Target, 7,8-dihydroneopterin aldolase from Alkalilimnicola ehrlichii: MSVGEFMDTVSIEGLRLATVIGVFEWEREVQQTLGLDLVLQVDIAAAASSDRLEDTVDYGALAADLAGFYQESRYQLVEALAEATAKRVLSRYPVVSTVTVRLAKPVKVPPAGNFDAVVTIARGRAAS

Starting antibody Fv (heavy chain H:, light chain L:, each numbered sequentially; target residues take no prefix): VH: EVQLVESGGGLIQPGGSLRLSCAASGFTFSKYSMSWVRQAPGKGLEWVSVITDDGDINYADSVKGRFTISRDNSKNTLYLQMSSLRAEDTAVYYCARLADTFMAYWGQGTMVTVSS VL: DIQMTQSPFTLSASVGDRVTITCRASQSVGLNVNWYQQKPGKAPKLLIYAAHFLYSGVPSRFSGSESGTDFTLTISSLQPEDFATYYCQQDYSDKDTFGQGTKVEIK

Backbone model:
């Protein structure tokens, strides 16, 4: 709980989005599934009072928008895609003051097995 | 266009040796892992061996110690040196280019028959 | 070694039928299962990778799904060109294994 009165968040967790990602030549030819979590800092007070969707984040519409964006994306670096994700959220959702993006890429590294390479970034409107 | 062309198959007696080649074109050969897969007449697919882009190698237990996979990146060619051949090695041998670890492109195969 | 058990080993169906082929892994393999089609006298062709991704150029009537260690290839409306033998394959371990194959015959 923040000392400031506008630390409310809306979170989207466990999105699985297909995209082209990675630097290896084979990665340019196939889609891979990334895990995406978002934490959106929004002032919930207006939506809580009005009971109107336009006063908050339509997380169904956001998820669908990001699925389409990822489907068309061909980034090499997870960092670059995470940055592009943050910029897209801030540009399309004026009510969001800060977005935290956690983007997980499954990798296979024998003999270590399967694990995620994870990038987490946070972006606000004044910093950019 | 990705192309893989196997050659070197034929009739050989048990105990003999044979070297298969797979000529690759249409992609940067050195950046892809490659596999050999075989199929005995009327039977299913059996993985034989893999060589990764960084040179790691593995074999099916049925061929380990008798078969050697190698690659020559300057010639865009994958090899399978087979020795101590047995009747059960009779099969069509395919080379395959891997994406990650799955076989996105296959050659047409070359037939190896081990018979007296 | 990880064993992949396909069923059925043969299947007869009519054009337009929904066809389902299953493959069971002997242990957890995550989503590391691929599906191949092979027509007589031809090399195998990749259909599905990572359990559910449709490979480029593969018709949308093909799909893949999974539940635990059970993997399914579905053809939503069988076409004359779909009669072939289908193989699942795990690529989780450093030793690949294929299922024994399922021959789809058109009545």
């Amino acid at each position: 709980m923040s000392v400031g009165e506008f630390m409310d968040t809306v979170s989207i967790e466990g999105l699985r989005l297909a995209t082209v990602i990675g630097v290896f030549e084979w990665e340019r030819e196939v889609q891979q599934t990334l895990g995406l979590d978002l934490v959106l800092q929004v002032d919930i007070a207006a939506a809580a009072s009005s009971d109107r969707l336009e006063d908050t984040v339509d997380y169904g519409a956001l998820a669908a928008d990001l699925a389409g964006f990822y489907q068309e994306s061909r980034y090499q670096l997870v960092e670059a895609l995470a940055e592009a994700t943050a910029k897209r959220v801030l540009s399309r959702y004026p009510v969001v003051s800060t977005v935290t993006v956690r983007l997980a890429k499954p990798v296979k590294v024998p003999p270590a097995g399967n694990f995620d390479a994870v990038v987490t970034i946070a972006r606000g409107r004044a910093a950019s | 266009e990705v192309q893989l062309v196997e050659s070197g198959g034929g009739l050989i007696q048990p105990g003999g040796s044979l070297r298969l080649s797979c000529a690759a074109s249409g992609f940067t050969f050195s950046k892809y892992s490659m596999s050999w897969v075989r199929q005995a007449p009327g039977k299913g697919l059996e993985w034989v061996s893999v060589i990764t882009d960084d040179g790691d190698i593995n074999y099916a237990d049925s061929v380990k110690g008798r078969f050697t996979i190698s690659r020559d990146n300057s010639k865009n060619t994958l090899y399978l040196q087979m020795s101590s051949l047995r009747a059960e090695d009779t099969a069509v041998y395919y080379c395959a280019r891997l994406a990650d670890t799955f076989m996105a492109y296959w050659g047409q195969g070359t037939m190896v028959t081990v018979s007296s | 070694d990880i064993q992949m058990t396909q069923s059925p080993f043969t299947l007869s169906a009519s054009v337009g039928d929904r066809v389902t082929i299953t493959c069971r892994a002997s242990q957890s393999v995550g989503l590391n299962v691929n599906w191949y089609q092979q027509k007589p006298g031809k090399a195998p062709k990749l259909l599905i990778y990572a359990a559910h991704f449709l490979y480029s150029g593969v018709p949308s009537r093909f799909s893949g799904s999974e539940s635990g260690t059970d993997f399914t290839l579905t053809i939503s409306s069988l076409q004359p060109e779909d009669f072939a033998t289908y193989y699942c394959q795990q690529d989780y371990s450093d030793k690949d294994t294929f299922g024994q194959g399922t021959k789809v015959e058109i009545k």

All structures and binding effects here are model predictions, and experiments might show something different.

## Design 1: H:Y32R and L:Y92R

Together, H:Y32R in CDR-H1 and L:Y92R in CDR-L3 were predicted to be strongly deleterious. H:Y32 had rested against E25 and W26 and hydrogen-bonded to E29, all in a target helix, while L:Y92 only grazed N114. The double mutant could not be placed reliably, so neither mutation could be blamed alone. The starting design remained the running best.

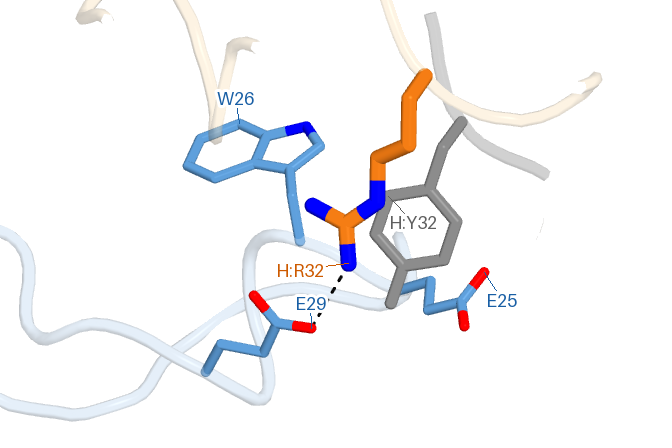
H:Y32R near E25, W26 and E29, with the old side chain gray, the new one orange and target residues blue. Here and below, any dashes link polar atoms that lie close in one sampled model; the description keeps to bonds found in a majority of the models.

## Design 2: L:N32E

L:N32E, in CDR-L1, was predicted to be neutral and was not kept. The asparagine had hydrogen-bonded to K108 on a target strand. Glutamate might have paired with that lysine but made no lasting contact, suggesting that the original bond contributed little.

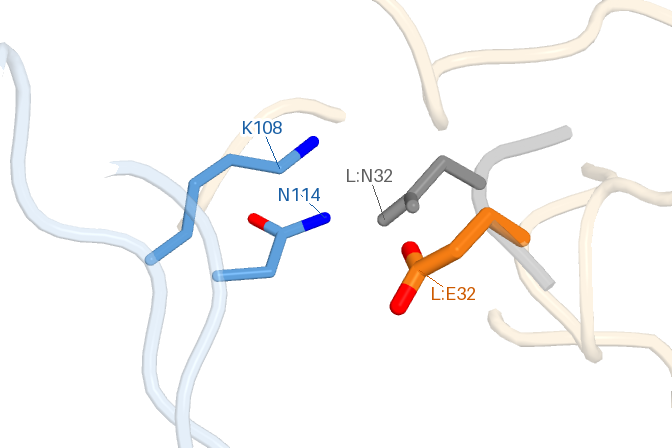
L:N32E beside K108 and N114.

## Design 3: H:D53M

With H:D53M in CDR-H2, predicted binding was much stronger. The aspartate had found no stable partner, whereas methionine lay against F24 in a target loop. A flexible, nonpolar side chain probably suited this aromatic ring better than a charge did. Elsewhere, L:Y92 gained a backbone hydrogen bond to N114 and L:F53 lost contact with T33. This design became the running best.

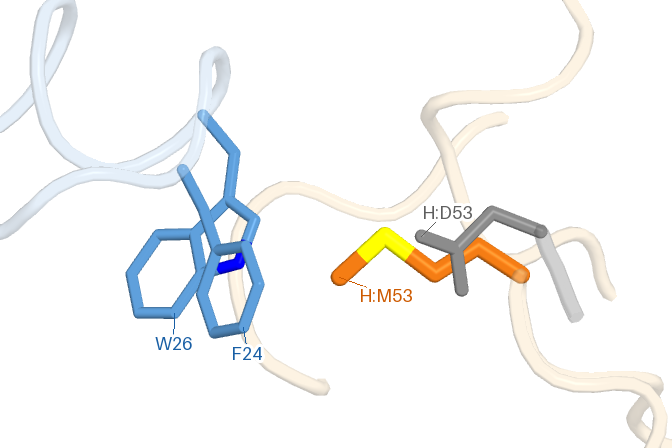
H:D53M with F24 and W26.

## Design 4: H:D56G

The CDR-H2 mutation H:D56G left predicted binding essentially unchanged. Aspartate had leaned on P110 in a target loop, and glycine gave up that contact. A carboxylate presumably gained little from touching a nonpolar proline ring. The running best stood.

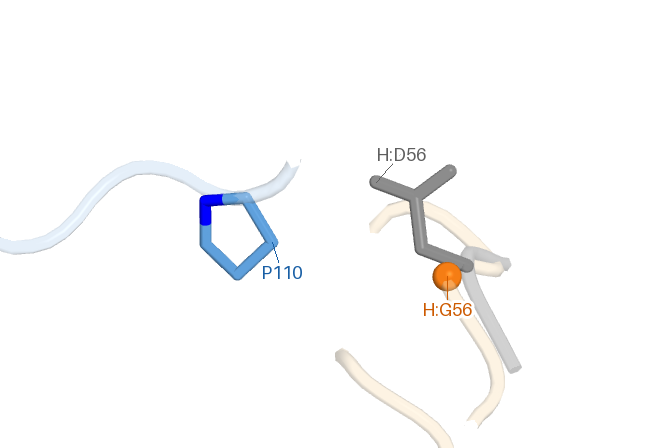
H:D56G next to P110.

## Design 5: H:F102V

The modelled interface deteriorated with H:F102V in CDR-H3, and the mutation was dropped. Phenylalanine had covered V30, which the shorter valine no longer reached consistently. H:T101 also lost its packing with K108, and L:Y92 its contacts with N114. The large ring may therefore have supported neighbouring contacts as well as making its own.

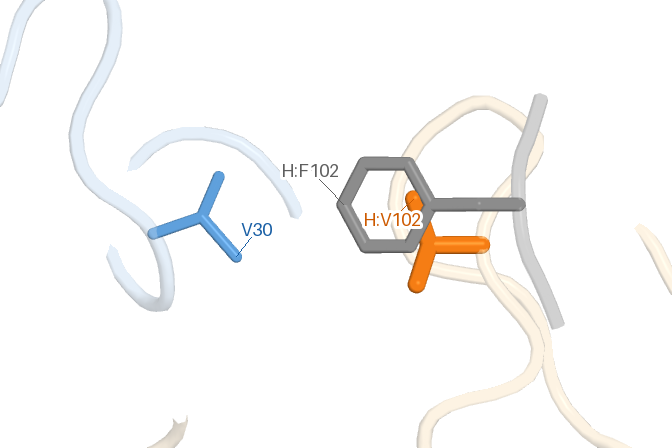
H:F102V alongside V30.

## Design 6: H:D100E and L:Y49R

Combining H:D100E in CDR-H3 with L:Y49R in the framework made predicted binding far weaker. H:D100 had sat against W26, while L:Y49 had touched V30 and hydrogen-bonded to the Q31 backbone. No dependable binding arrangement emerged for the variant. A longer acid and a charge in place of a ring could each have disturbed this patch, but their effects were not separated. Neither was kept.

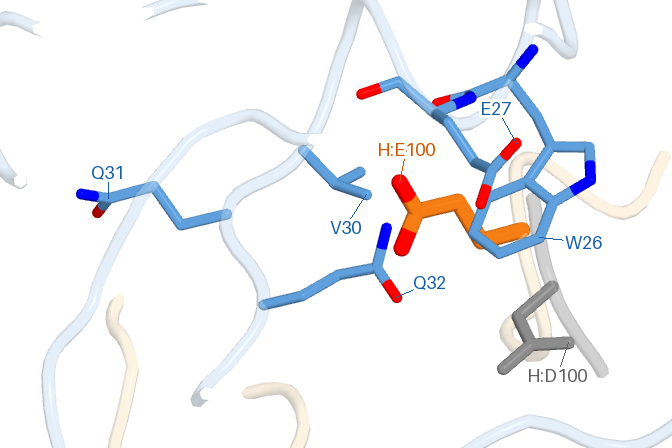
H:D100E, overlaid on the earlier design's pose, with W26, E27, V30, Q31 and Q32.

## Design 7: H:D56Y

H:D56Y, in CDR-H2, was predicted to be beneficial. Where aspartate had met only P110, tyrosine spanned P110 and P111, although L:Y92 lost its packing with N114. Aromatic faces stack well against proline rings. Since glycine here had been neutral, the gain probably came from adding the ring rather than removing the charge. The mutation joined H:D53M in the running best.

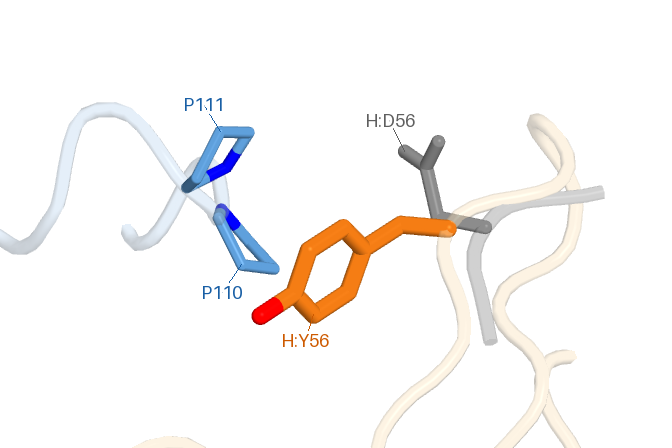
H:D56Y beside P110 and P111.

## Design 8: L:N32R and L:F53L

The modelled interface improved when L:N32R in CDR-L1 was paired with L:F53L in CDR-L2. At L:32, the hydrogen bond to K108 gave way to packing against that lysine and a hydrogen bond to N114. At L:53, leucine retained the phenylalanine's contact with Q31 but not those with A18 and Q32.

The changes spread further. H:A99 gained contact with V30, and L:L31 with R16 and T33, while K108 lost its hydrogen bond to H:T101 and its salt bridge to L:D91. The new packing may have outweighed these polar losses, though the credit could not be divided between the mutations. Both entered the running best.

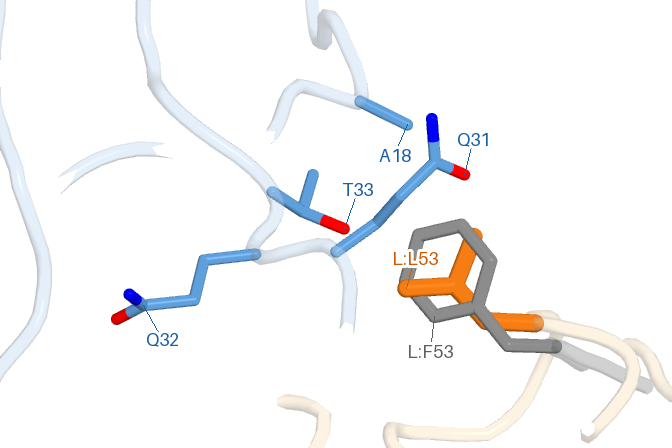
L:F53L among A18, Q31, Q32 and T33.

## Design 9: L:L53E

Predicted binding was weaker with L:L53E in CDR-L2. Glutamate traded the leucine's packing against Q31 for a hydrogen bond to T33. Packing was also lost between H:Y32 and E29, H:A99 and V30, and L:L31 and T33. One polar bond apparently did not repay these losses, and leucine stayed.

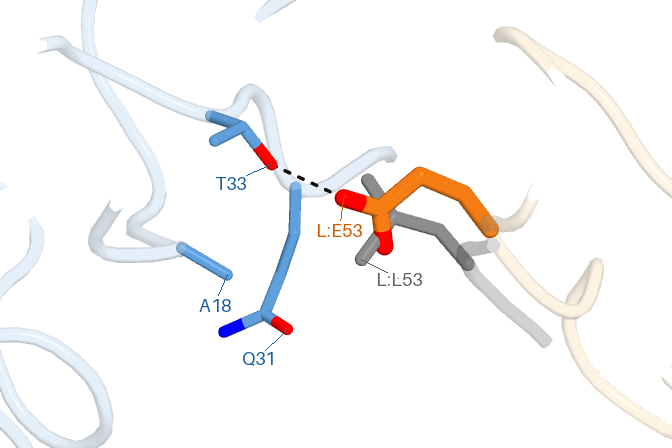
L:L53E with A18, Q31 and T33.

## Design 10: L:Y49F

The framework mutation L:Y49F was predicted to be highly deleterious. Phenylalanine still touched V30 and also reached W26, but without a hydroxyl it could not hydrogen-bond to the Q31 backbone. A new backbone hydrogen bond from H:A99 to W26 and a contact between L:L53 and Q32 did not compensate. The hydroxyl thus seemed to be an important anchor, consistent with design 6, which also removed it. Tyrosine was retained.

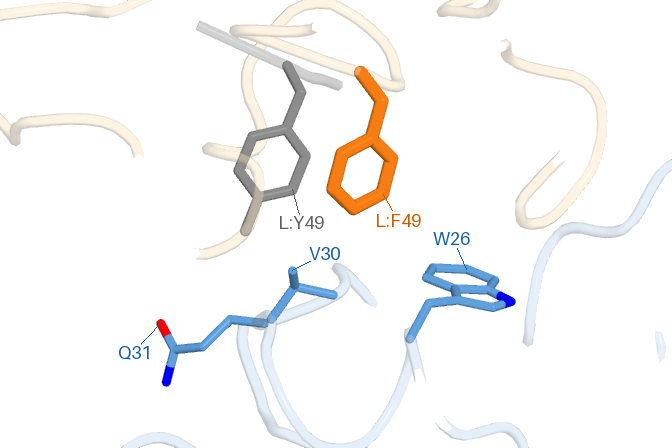
L:Y49F near W26, V30 and Q31.

## Design 11: L:D94N

L:D94N, in CDR-L3, made no appreciable difference to predicted binding. Aspartate had only brushed K108, and asparagine made similarly faint contacts with K108, P110 and P111. L:H52 gained contact with T33, while L:Y92 lost a backbone hydrogen bond to K108. The charge at this peripheral position appeared dispensable, and the running best was unchanged.

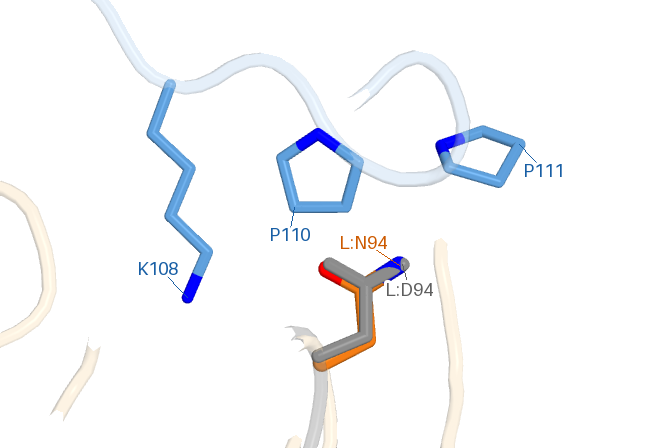
L:D94N next to K108, P110 and P111.

## Design 12: L:Y55K

In CDR-L2, L:Y55K was predicted to be neutral and was not adopted. Tyrosine had just skimmed V30, and lysine held no consistent contact. The H:A99 contact with V30 and the L:Y92 backbone bond to K108 also disappeared without evident cost. Unlike L:Y49, this tyrosine seemed to offer the target little.

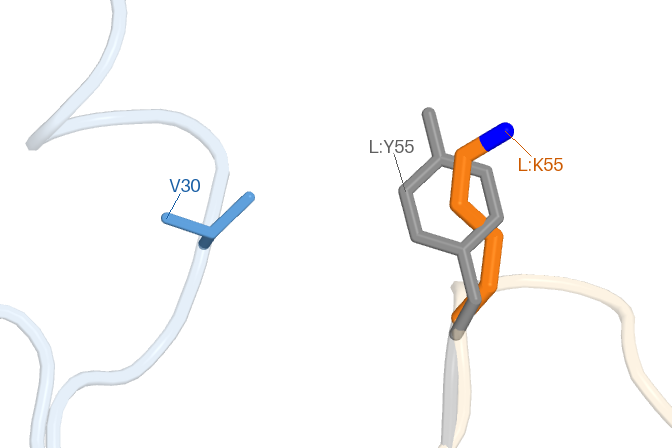
L:Y55K beside V30.

## Design 13: L:R32G

L:R32G, in CDR-L1, weakened predicted binding. Glycine had no side chain to replace the arginine's packing against K108 or its hydrogen bond to N114. This suggested that at least one of those contacts mattered, and arginine stayed.

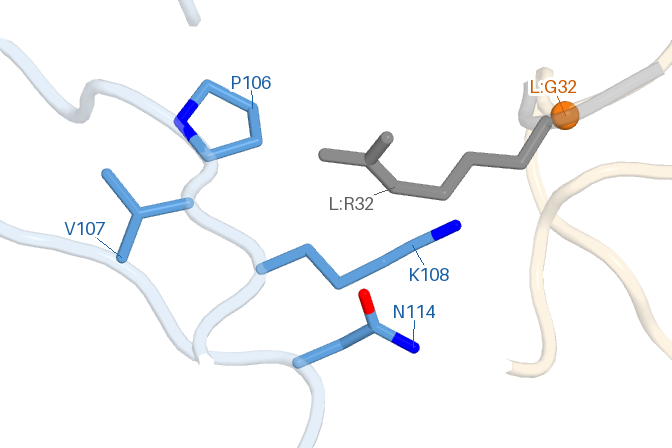
L:R32G with P106, V107, K108 and N114.

## Design 14: L:R32Y

With L:R32Y at the same position, the modelled interface deteriorated. Tyrosine lay against N114 but reproduced neither the hydrogen bond nor the K108 contact. Bulk alone appeared insufficient, so the running best stood.

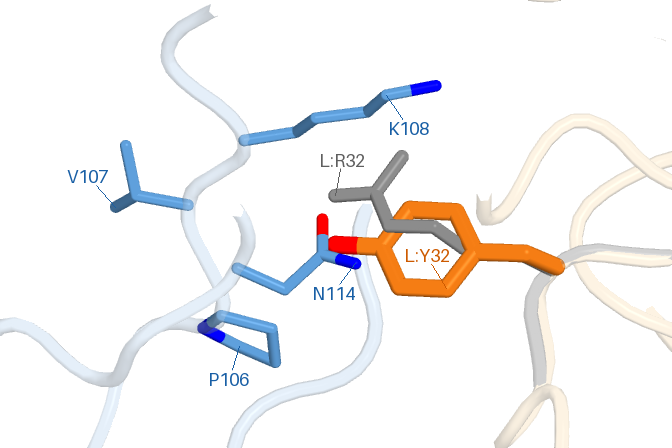
L:R32Y near P106, V107, K108 and N114.

## Design 15: L:Y92D

L:Y92D, in CDR-L3, was predicted to be deleterious and was discarded. The backbone hydrogen bonds to K108 and N114 survived, while the ring's packing against N114 was exchanged for another hydrogen bond to it. Aspartate is costly to strip of water, and its bond may have been worth less than the surface the ring had covered.

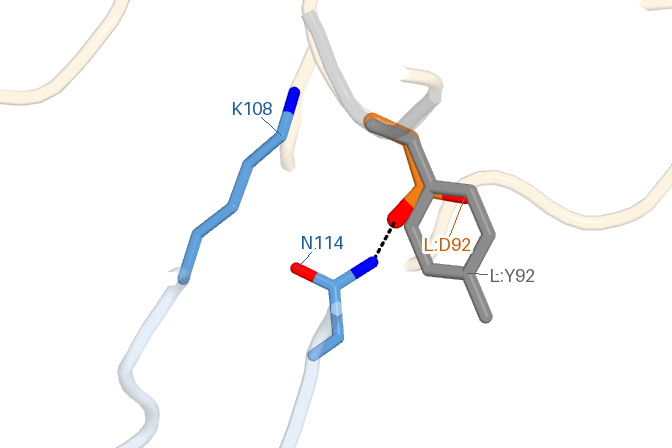
L:Y92D alongside K108 and N114.

## Design 16: L:R32Q

Predicted binding was weaker with L:R32Q in CDR-L1. Glutamine can form hydrogen bonds, but it made only glancing contact with K108 and N114. It probably lacked the reach to engage both as arginine had, and it was not kept.

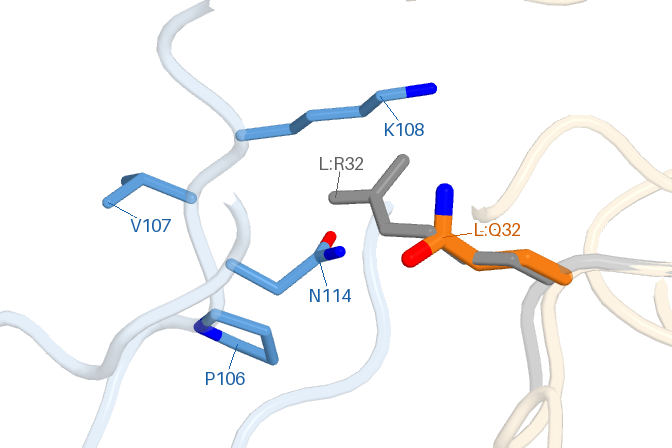
L:R32Q among P106, V107, K108 and N114.

## Design 17: L:R32T

L:R32T, also in CDR-L1, was predicted to be deleterious and was set aside. Threonine preserved packing against K108 but lost the hydrogen bond to N114. Glycine, tyrosine and glutamine had lost that bond too, suggesting that arginine's advantage lay in making it while also lying against K108.

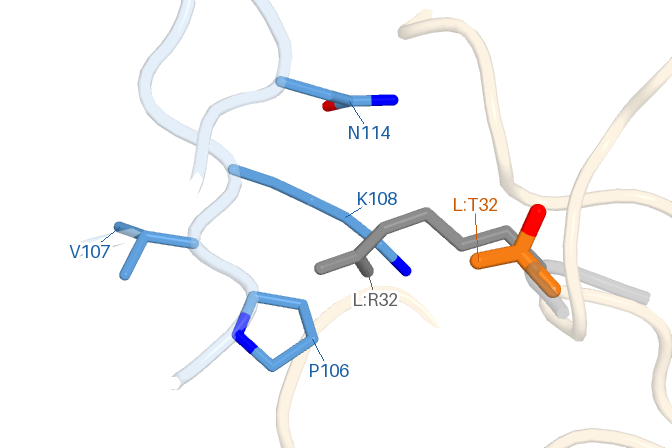
L:R32T beside P106, V107, K108 and N114.

## The resulting design and the target's preferences

The best design overall was design 8, carrying H:D53M, H:D56Y, L:N32R and L:F53L. Its interface was modelled with confidence, and its predicted binding was far stronger than that of the starting antibody.

Final sequence: VH: EVQLVESGGGLIQPGGSLRLSCAASGFTFSKYSMSWVRQAPGKGLEWVSVITMDGYINYADSVKGRFTISRDNSKNTLYLQMSSLRAEDTAVYYCARLADTFMAYWGQGTMVTVSS VL: DIQMTQSPFTLSASVGDRVTITCRASQSVGLRVNWYQQKPGKAPKLLIYAAHLLYSGVPSRFSGSESGTDFTLTISSLQPEDFATYYCQQDYSDKDTFGQGTKVEIK

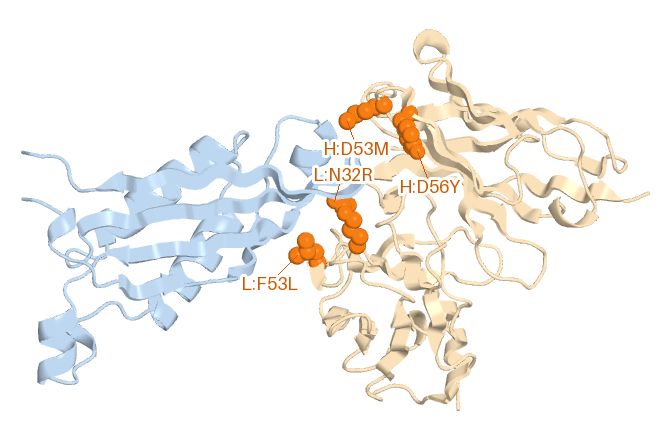
The whole final complex, with the target pale blue, the binder pale orange and side chains that differ from the start as orange spheres.

Along the target helix, H:K31 and H:R97 formed salt bridges with E25 and E29, while H:Y32, H:A99 and H:D100 met W26; none of these was mutated alone. In the following loop, the predictions favored a large ring at H:102 over V30 and, most strongly, tyrosine at L:49, with its hydroxyl bonded to the Q31 backbone. Leucine suited L:53, beside Q31, better than glutamate did.

The predictions also favored nonpolar cover for the target's exposed rings: methionine at H:53 for F24 and tyrosine at H:56 for P110 and P111. Around K108 and N114, where the CDR-L3 backbone supplied hydrogen bonds, they preferred the long, hydrogen-bonding arginine at L:32 and a ring at L:92. The peripheral positions L:55 and L:94 tolerated the substitutions tried.

The predictions argued against removing the L:Y49 hydroxyl, shrinking H:F102 or L:R32, and trading packing at L:53 or L:92 for an acidic side chain, even one that added a hydrogen bond. They also strongly disfavored H:Y32R with L:Y92R, and H:D100E with L:Y49R, each judged only as a pair.